# Nanobody design against an ArsC family protein

The target is an ArsC family protein from Burkholderiaceae, possibly a single domain of it.

Target sequence: MKTPLTVAQLKTLHRQLGRPLRDMVRDNETEFKDLGLSDPATDETAIYAAIAEHPILLQRPIVVVNDKAAIGRPPESIAALFE

Starting nanobody, numbered sequentially along the chain: QVQLVESGGGLVQAGGSLRLSCAVSGRTRSVFMLGWFRQAPGKEREFVAGIFTYDGSTYVADSAKGRFTISRDNAKNSVYLQMDSLKPEDTALYYCAASRNVNKRLIYNAKAYAYWGQGTQVTVSS

Structure prediction before any mutation:
């Protein structure tokens, strides 16, 4: 199992992604509902903390190139990183 | 599995102070919300104060604002309730509670807390 990202690392990834933070969150995991993340008013600090403690919540795959990131869903979305 | 043990209750004169402690053990990294509740005889359990572990934000019930302060020592996995200017109306059994929920709207709601201590009695005499 890969080492969980820290809150600081998740914030960096979010900035590199340039998308709403919830795009980084898997909403089909049991943890998503159990931790109360379904409430859209949940603030960003809570989301970072939840992912850091429950890494299964992190959306995958995410590819980082030259300080820019993309979610590979669908896989062709990554192509923009190489332009 | 989270265990909570309260201490620091007792008998105090009106206008006095007490500091309650709650030792939190077990799976403490999954705890995102910690709260103090109280229950006087014949009354419903009511929220007193709460704290979120992930950003340290605190909330205090209107009846306790300006008199009670919640704080947390992350290194010791402990949460504290400093109670000043105590009144006879503060007499109650005080409970520490914990939740895995991250939602700040739920800090006041006892139903959101899955883990409870057995309570510590605070009695304020006139």
């Amino acid at each position: 199992m890969k080492t969980p990202l820290t809150v600081a690392q998740l914030k960096t990834l979010h900035r590199q992604l340039g998308r709403p933070l919830r795009d980084m969150v898997r909403d089909n995991e049991t943890e998503f509902k159990d931790l109360g993340l379904s409430d859209p008013a949940t603030d960003e600090t809570a989301i970072y903390a939840a992912i850091a403690e429950h890494p299964i919540l992190l959306q995958r795959p995410i590819v980082v190139v030259n300080d820019k990131a993309a979610i590979g869903r669908p896989p062709e979305s990554i192509a923009a990183l190489f332009e | 599995q989270v265990q909570l043990v309260e201490s620091g209750g007792g008998l105090v004169q009106a206008g006095g102070s007490l500091r309650l402690s709650c030792a939190v053990s077990g799976r403490t990294r999954s705890v995102f919300m910690l709260g103090w509740f109280r229950q006087a005889p014949g009354k419903e359990r009511e929220f007193v104060a709460g704290i979120f572990t992930y950003d340290g934000s605190t909330y205090v019930a209107d009846s306790a604002k300006g008199r009670f302060t919640i704080s947390r020592d992350n290194a010791k996995n402990s949460v504290y309730l400093q109670m000043d200017s105590l009144k006879p109306e503060d007499t109650a059994l005080y409970y520490c509670a914990a939740s895995r929920n991250v939602n700040k709207r739920l800090i006041y709601n006892a139903k959101a807390y899955a883990y409870w201590g057995q309570g510590t009695q605070v009695t304020v005499s006139s």

Nothing here has been measured: all structures and effects on binding are computed predictions.

## Candidate 1

Histidine in place of the binder's Arg105, in CDR3, is predicted to be helpful. A salt bridge to target Asp39 becomes a hydrogen bond. Nearby, binder Asn103 gives up its hydrogen bond to Asp39 and bonds instead with the target's Thr42 and Gly36 backbone. The shorter side chain may let the loop settle more closely. This design becomes the baseline, the best so far, on which the next swaps are made.

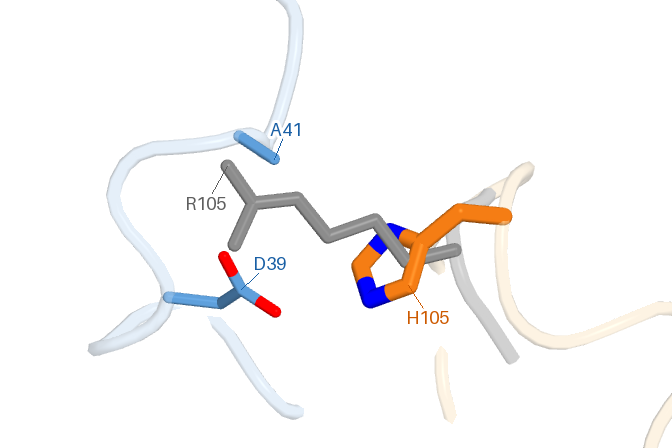
Histidine in place of Arg105 near Asp39 and Ala41, with the old side chain gray, the new one orange and target residues blue. Dashes in these pictures mark polar contacts in a single prediction; the text counts only contacts that most of the models share.

## Candidate 2

With leucine in place of Val31 (CDR1), and arginine in place of both Lys104 and Tyr108 (CDR3), predicted affinity is higher. Arg104 keeps the salt bridge to target Asp43, while positions 31 and 108 make no lasting target contact before or after. Added positive charge may suit this acidic surface, but no single swap can be credited. All three join the baseline.

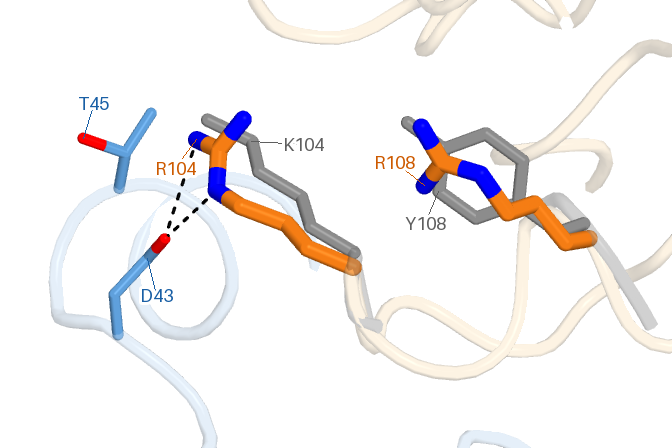
Arginine in place of Lys104 and Tyr108, with target Asp43 and Thr45.

## Candidate 3

Arginine in place of Leu106, in CDR3, is predicted to be strongly deleterious. The leucine has no stable target contact, and the arginine only grazes target Asp39. Elsewhere, contacts shift both ways, and the losses include the salt bridge from binder Arg100 to target Asp34. The harm therefore seems indirect. The baseline stands.

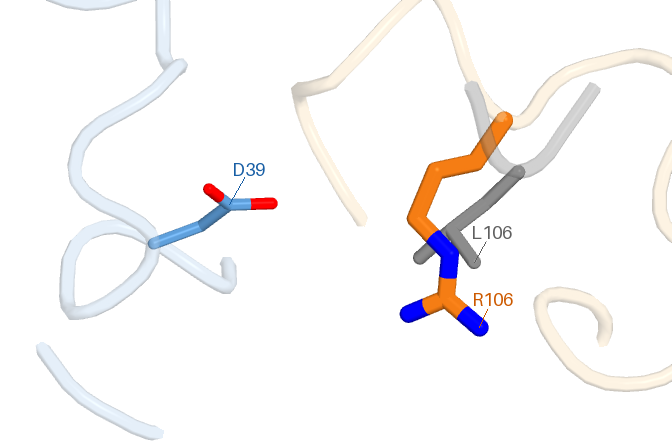
Arginine in place of Leu106, with target Asp39.

## Candidate 4

When leucine in place of Phe52, in CDR2, accompanies arginine in place of Leu106, the modelled interface improves. Neither position holds a steady contact with the target, and binder Asn103 stops resting against target Asp39, so the contacts do not explain the gain. Comparison with candidate 3 shows that Leu52 helps when Arg106 is present, though its effect alone is unknown. Both swaps enter the baseline.

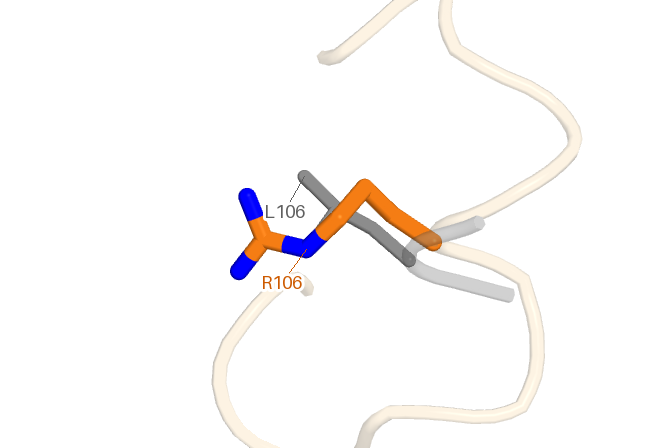
Arginine in place of Leu106, with no target residue near enough to draw.

## Candidate 5

Phenylalanine in place of Tyr54 (CDR2), glycine in place of Asn101 and leucine in place of Val102 (both CDR3) are together predicted to impair binding severely. Phe54 preserves the tyrosine's contacts with target Thr45, Ala46 and Ala49. Leu102 reaches target Leu37 but loses the backbone hydrogen bond to Leu35, and binder Arg100 lets go of Asp34 and Leu35. A bulkier side chain beside a flexible glycine may unseat CDR3. None is kept.

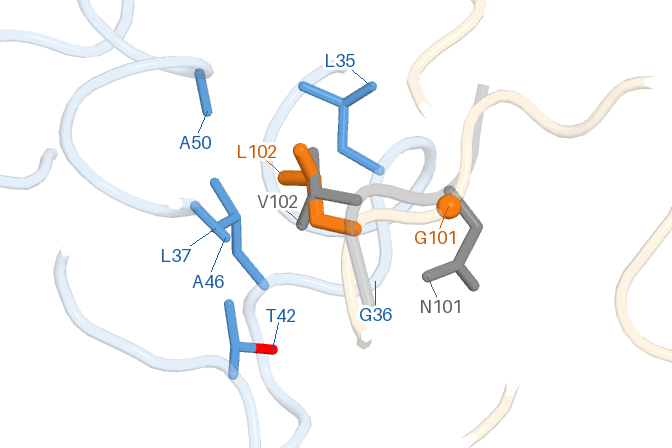
Leucine in place of Val102 and glycine in place of Asn101, near target Leu35, Gly36, Leu37 and Ala46.

## Candidate 6

Aspartate in place of Arg104 is predicted to be very harmful. The salt bridge with target Asp43 gives way to two negative charges side by side. Lysine and arginine both form that bridge, which suggests that the position needs a positive charge. Arg104 stays.

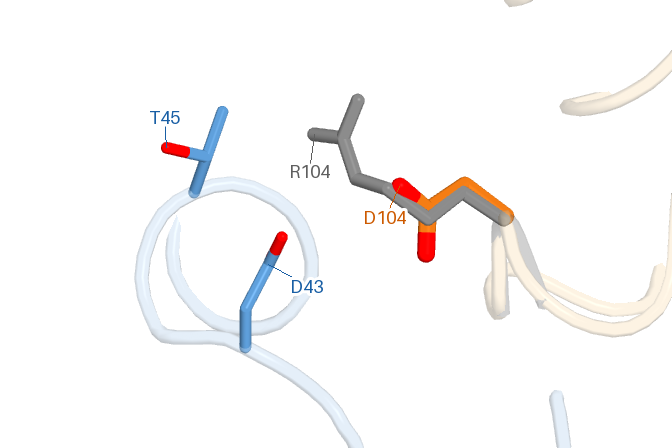
Aspartate in place of Arg104, with target Asp43 and Thr45.

## Candidate 7

With leucine in place of Phe32, in CDR1, and glycine in place of Asn101, the modelled interface deteriorates sharply. The phenylalanine lies against target Leu35, Ala49, Glu53 and His54, whereas leucine only brushes Glu53. Position 101 has little contact either way, but its neighbour Arg100 again loses target Asp34 and Leu35. Both loops lose contacts, and the pair is dropped.

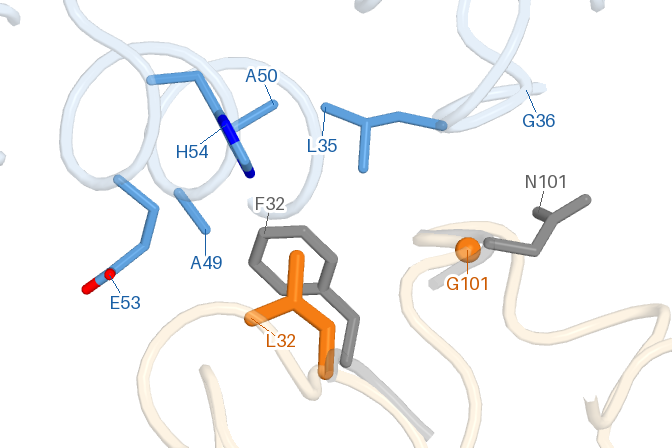
Leucine in place of Phe32 and glycine in place of Asn101, near target Leu35, Gly36, Ala49, Glu53 and His54.

## Candidate 8

Predicted affinity is much lower with isoleucine in place of Tyr54. The tyrosine covers Thr45, Ala46 and Ala49 on a target helix, while isoleucine only skims Thr45 and Ala49. Binder Phe32 also shifts from target Glu53 and His54 toward Ala50. These small helix residues seem to need a broad ring, which a short, branched side chain cannot imitate. Tyr54 is retained.

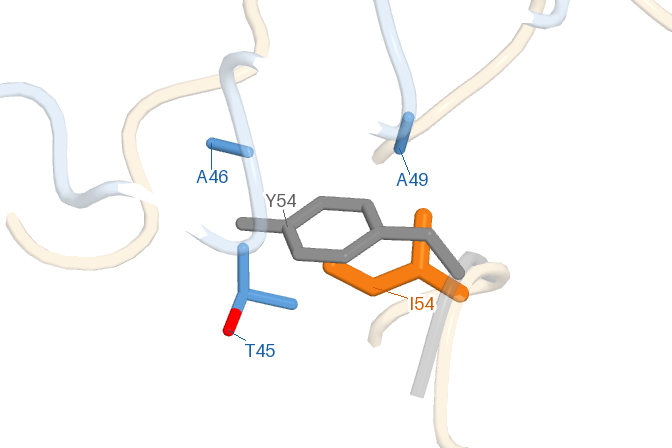
Isoleucine in place of Tyr54, with target Thr45, Ala46 and Ala49.

## Candidate 9

Lysine in place of Tyr54 is predicted to be highly deleterious. The binder can no longer be placed reliably, so its new contacts are unknown. A flexible, charged chain is probably a poor cover for the largely nonpolar helix patch, despite the acidic residues nearby. The baseline is unchanged.

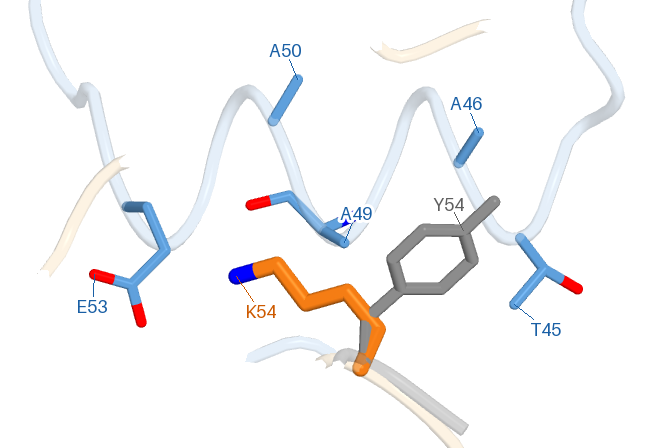
Lysine in place of Tyr54, overlaid on the earlier design's pose near target Thr45, Ala46 and Ala49.

## Candidate 10

Glutamate in place of Arg100, aspartate in place of Asn103 and glycine in place of Arg104 are jointly predicted to be very harmful. No trustworthy binding arrangement emerges. The swaps remove the partners of target Asp34 and Asp43 and add negative charge facing an acidic surface. Repulsion is a plausible cause, though the blame cannot be divided. All are discarded.

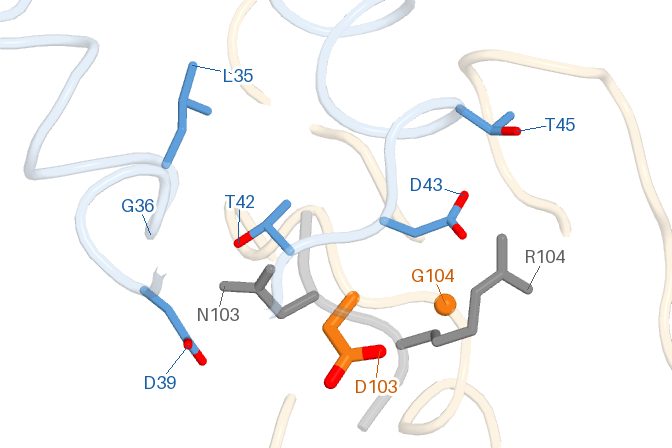
Aspartate in place of Asn103 and glycine in place of Arg104, with target Gly36, Asp39, Thr42 and Asp43.

## Candidate 11

Leucine in place of Phe32, this time alone, is predicted to impair binding greatly. Only glancing contacts with target Leu35 and Glu53 remain, and binder Arg100 slips off Leu35. This swap could thus account for candidate 7 without the glycine. Hydrophobicity apparently needs the reach and flat face of a ring here. Phe32 remains.

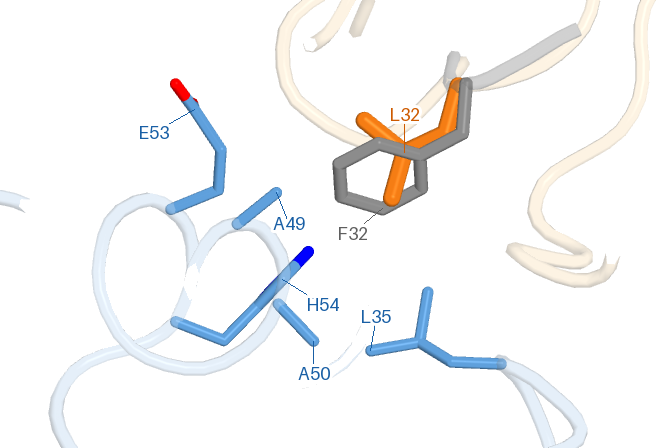
Leucine in place of Phe32, with target Leu35, Ala49, Glu53 and His54.

## Candidate 12

Serine in place of Asn103 is predicted to be harmful, though less so than candidate 11. Serine maintains the hydrogen bonds to the target's Gly36 backbone and Thr42 but no longer fits snugly against Thr42. Binder Val102 gains contact with target Leu37, evidently too little to compensate. Size seems to matter alongside hydrogen bonding, and Asn103 is kept.

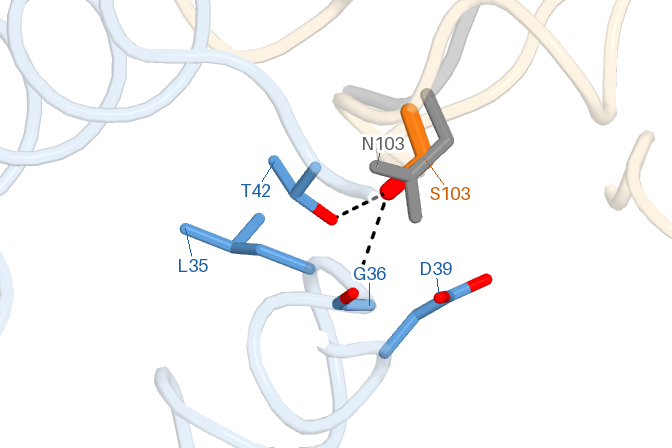
Serine in place of Asn103, with target Gly36, Asp39 and Thr42.

## Candidate 13

Asparagine in place of Asp55, in CDR2, with phenylalanine in place of Arg104 gives far lower predicted affinity. Position 55 stays at the fringe of the interface. Phe104 trades the salt bridge for faint contact with target Ala41 and Asp43, and binder His105 loses its hydrogen bond to Asp39. The missing positive charge is the likelier cause, in line with candidate 6. Neither swap is adopted.

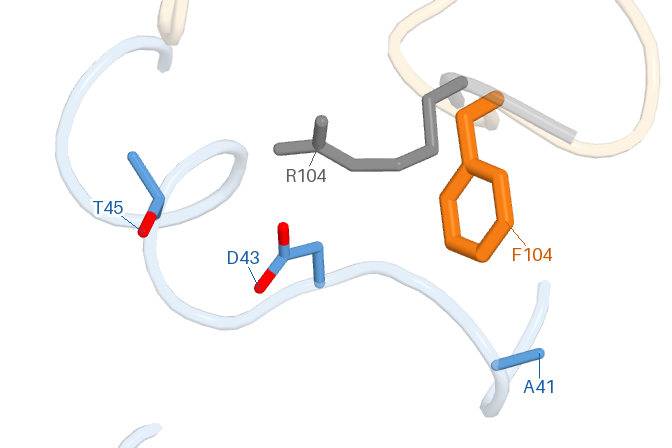
Phenylalanine in place of Arg104, with target Ala41, Asp43 and Thr45.

## Candidate 14

The modelled interface deteriorates markedly with tyrosine in place of Phe32, phenylalanine in place of Tyr54 and glycine in place of Asn101. Tyr32 hydrogen-bonds to target Glu53 and His54 but keeps close packing only with Leu35. Phe54 again holds its helix contacts. As in every Gly101 candidate, binder Arg100 loses target Asp34 and Leu35, which casts suspicion on the glycine without isolating it. The baseline holds.

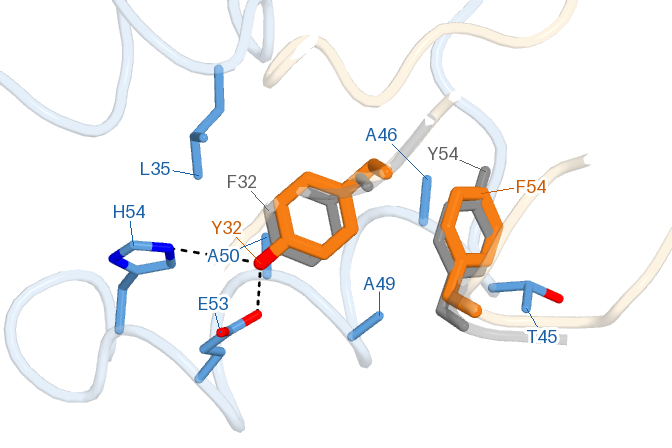
Tyrosine in place of Phe32 and phenylalanine in place of Tyr54, with target Leu35, Thr45, Ala46, Ala49, Glu53 and His54.

## Candidate 15

Alanine in place of Arg29, in CDR1, and threonine in place of Val102 are predicted to be strongly deleterious together. Position 29 has only marginal contact with target Glu53 either way. Thr102 keeps the backbone hydrogen bond to target Leu35 and adds another, but loses nonpolar contact with that leucine. Binder Arg100 also releases Asp34 and Leu35. A hydroxyl may be a poor substitute for valine's methyl group here. Both swaps are set aside.

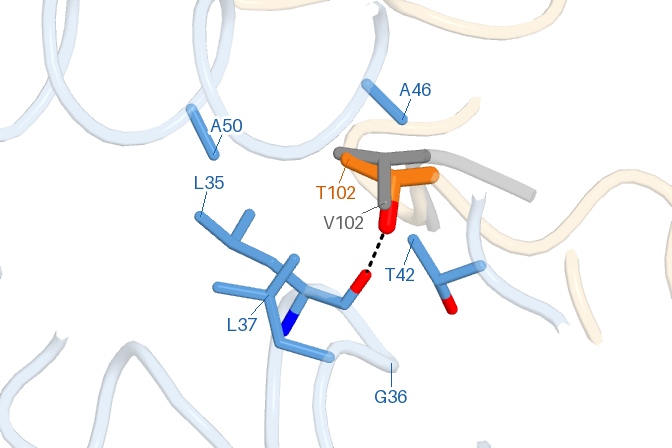
Threonine in place of Val102, with target Leu35, Leu37 and Ala46.

## Candidate 16

Valine in place of Leu31, arginine in place of His105 and tyrosine in place of Arg108 restore three starting residues, and predicted affinity is much lower. His105 hydrogen-bonds to target Asp39 and rests on Ala41, while Arg105 just reaches Ala41 and does not recover its original salt bridge. Positions 31 and 108 still lack steady contacts. The result fits candidate 1, although all three reversions may contribute. They are not kept.

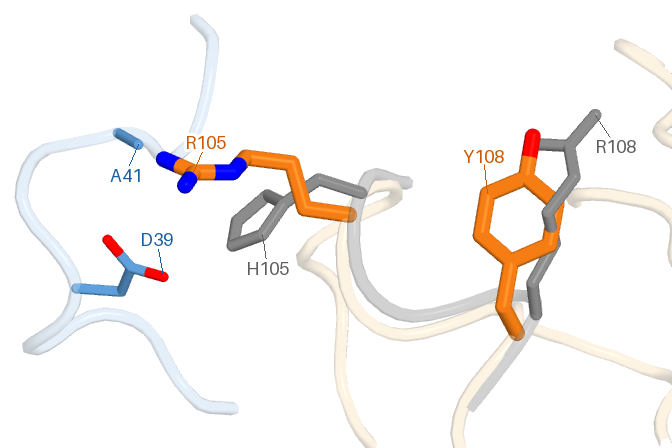
Arginine in place of His105 and tyrosine in place of Arg108, with target Asp39 and Ala41.

## Candidate 17

Threonine in place of Asp55, serine in place of Val102 and lysine in place of His105 are predicted to impair binding severely. The binder's position becomes too uncertain to read contacts from. Losing valine's fit against target Leu35 and Ala46, and histidine's against Asp39 and Ala41, could both matter. The baseline is left as it is.

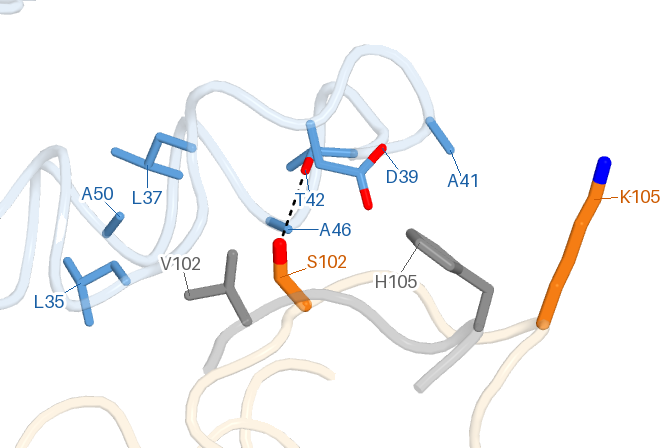
Serine in place of Val102 and lysine in place of His105, with target Leu35, Asp39, Ala41 and Ala46.

## The best design

Candidate 4 is the best overall, carrying Leu31, Leu52, Arg104, His105, Arg106 and Arg108. Its predicted binding is far better than the starting design's, with moderate confidence in the modelled interface.

Final sequence: QVQLVESGGGLVQAGGSLRLSCAVSGRTRSLFMLGWFRQAPGKEREFVAGILTYDGSTYVADSAKGRFTISRDNAKNSVYLQMDSLKPEDTALYYCAASRNVNRHRIRNAKAYAYWGQGTQVTVSS

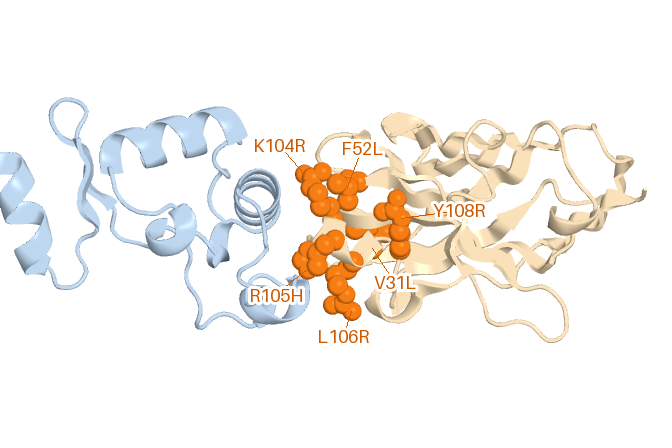
The final complex, with the target pale blue, the binder pale orange and side chains that differ from the start as orange spheres.

## What this target wants

The predictions favor aromatic rings against the target's helical surface: binder Phe32 over Leu35, Ala49, Glu53 and His54, and binder Tyr54 over Thr45, Ala46 and Ala49.

In CDR3, they favor positive side chains at 100 and 104 to pair with target Asp34 and Asp43. Between these, compact, nonpolar Val102 fits against Leu35 and Ala46 and bonds to the Leu35 backbone, while Asn103 supplies both hydrogen bonds and bulk at Gly36 and Thr42. At 105, histidine is preferred to arginine beside Asp39 and Ala41.

They argue against non-aromatic residues at 32 or 54, an acidic or uncharged residue at 104, serine at 103, and Arg106 without Leu52. Glycine at 101 and replacements for Val102 also look unfavorable, though these appear only alongside other swaps.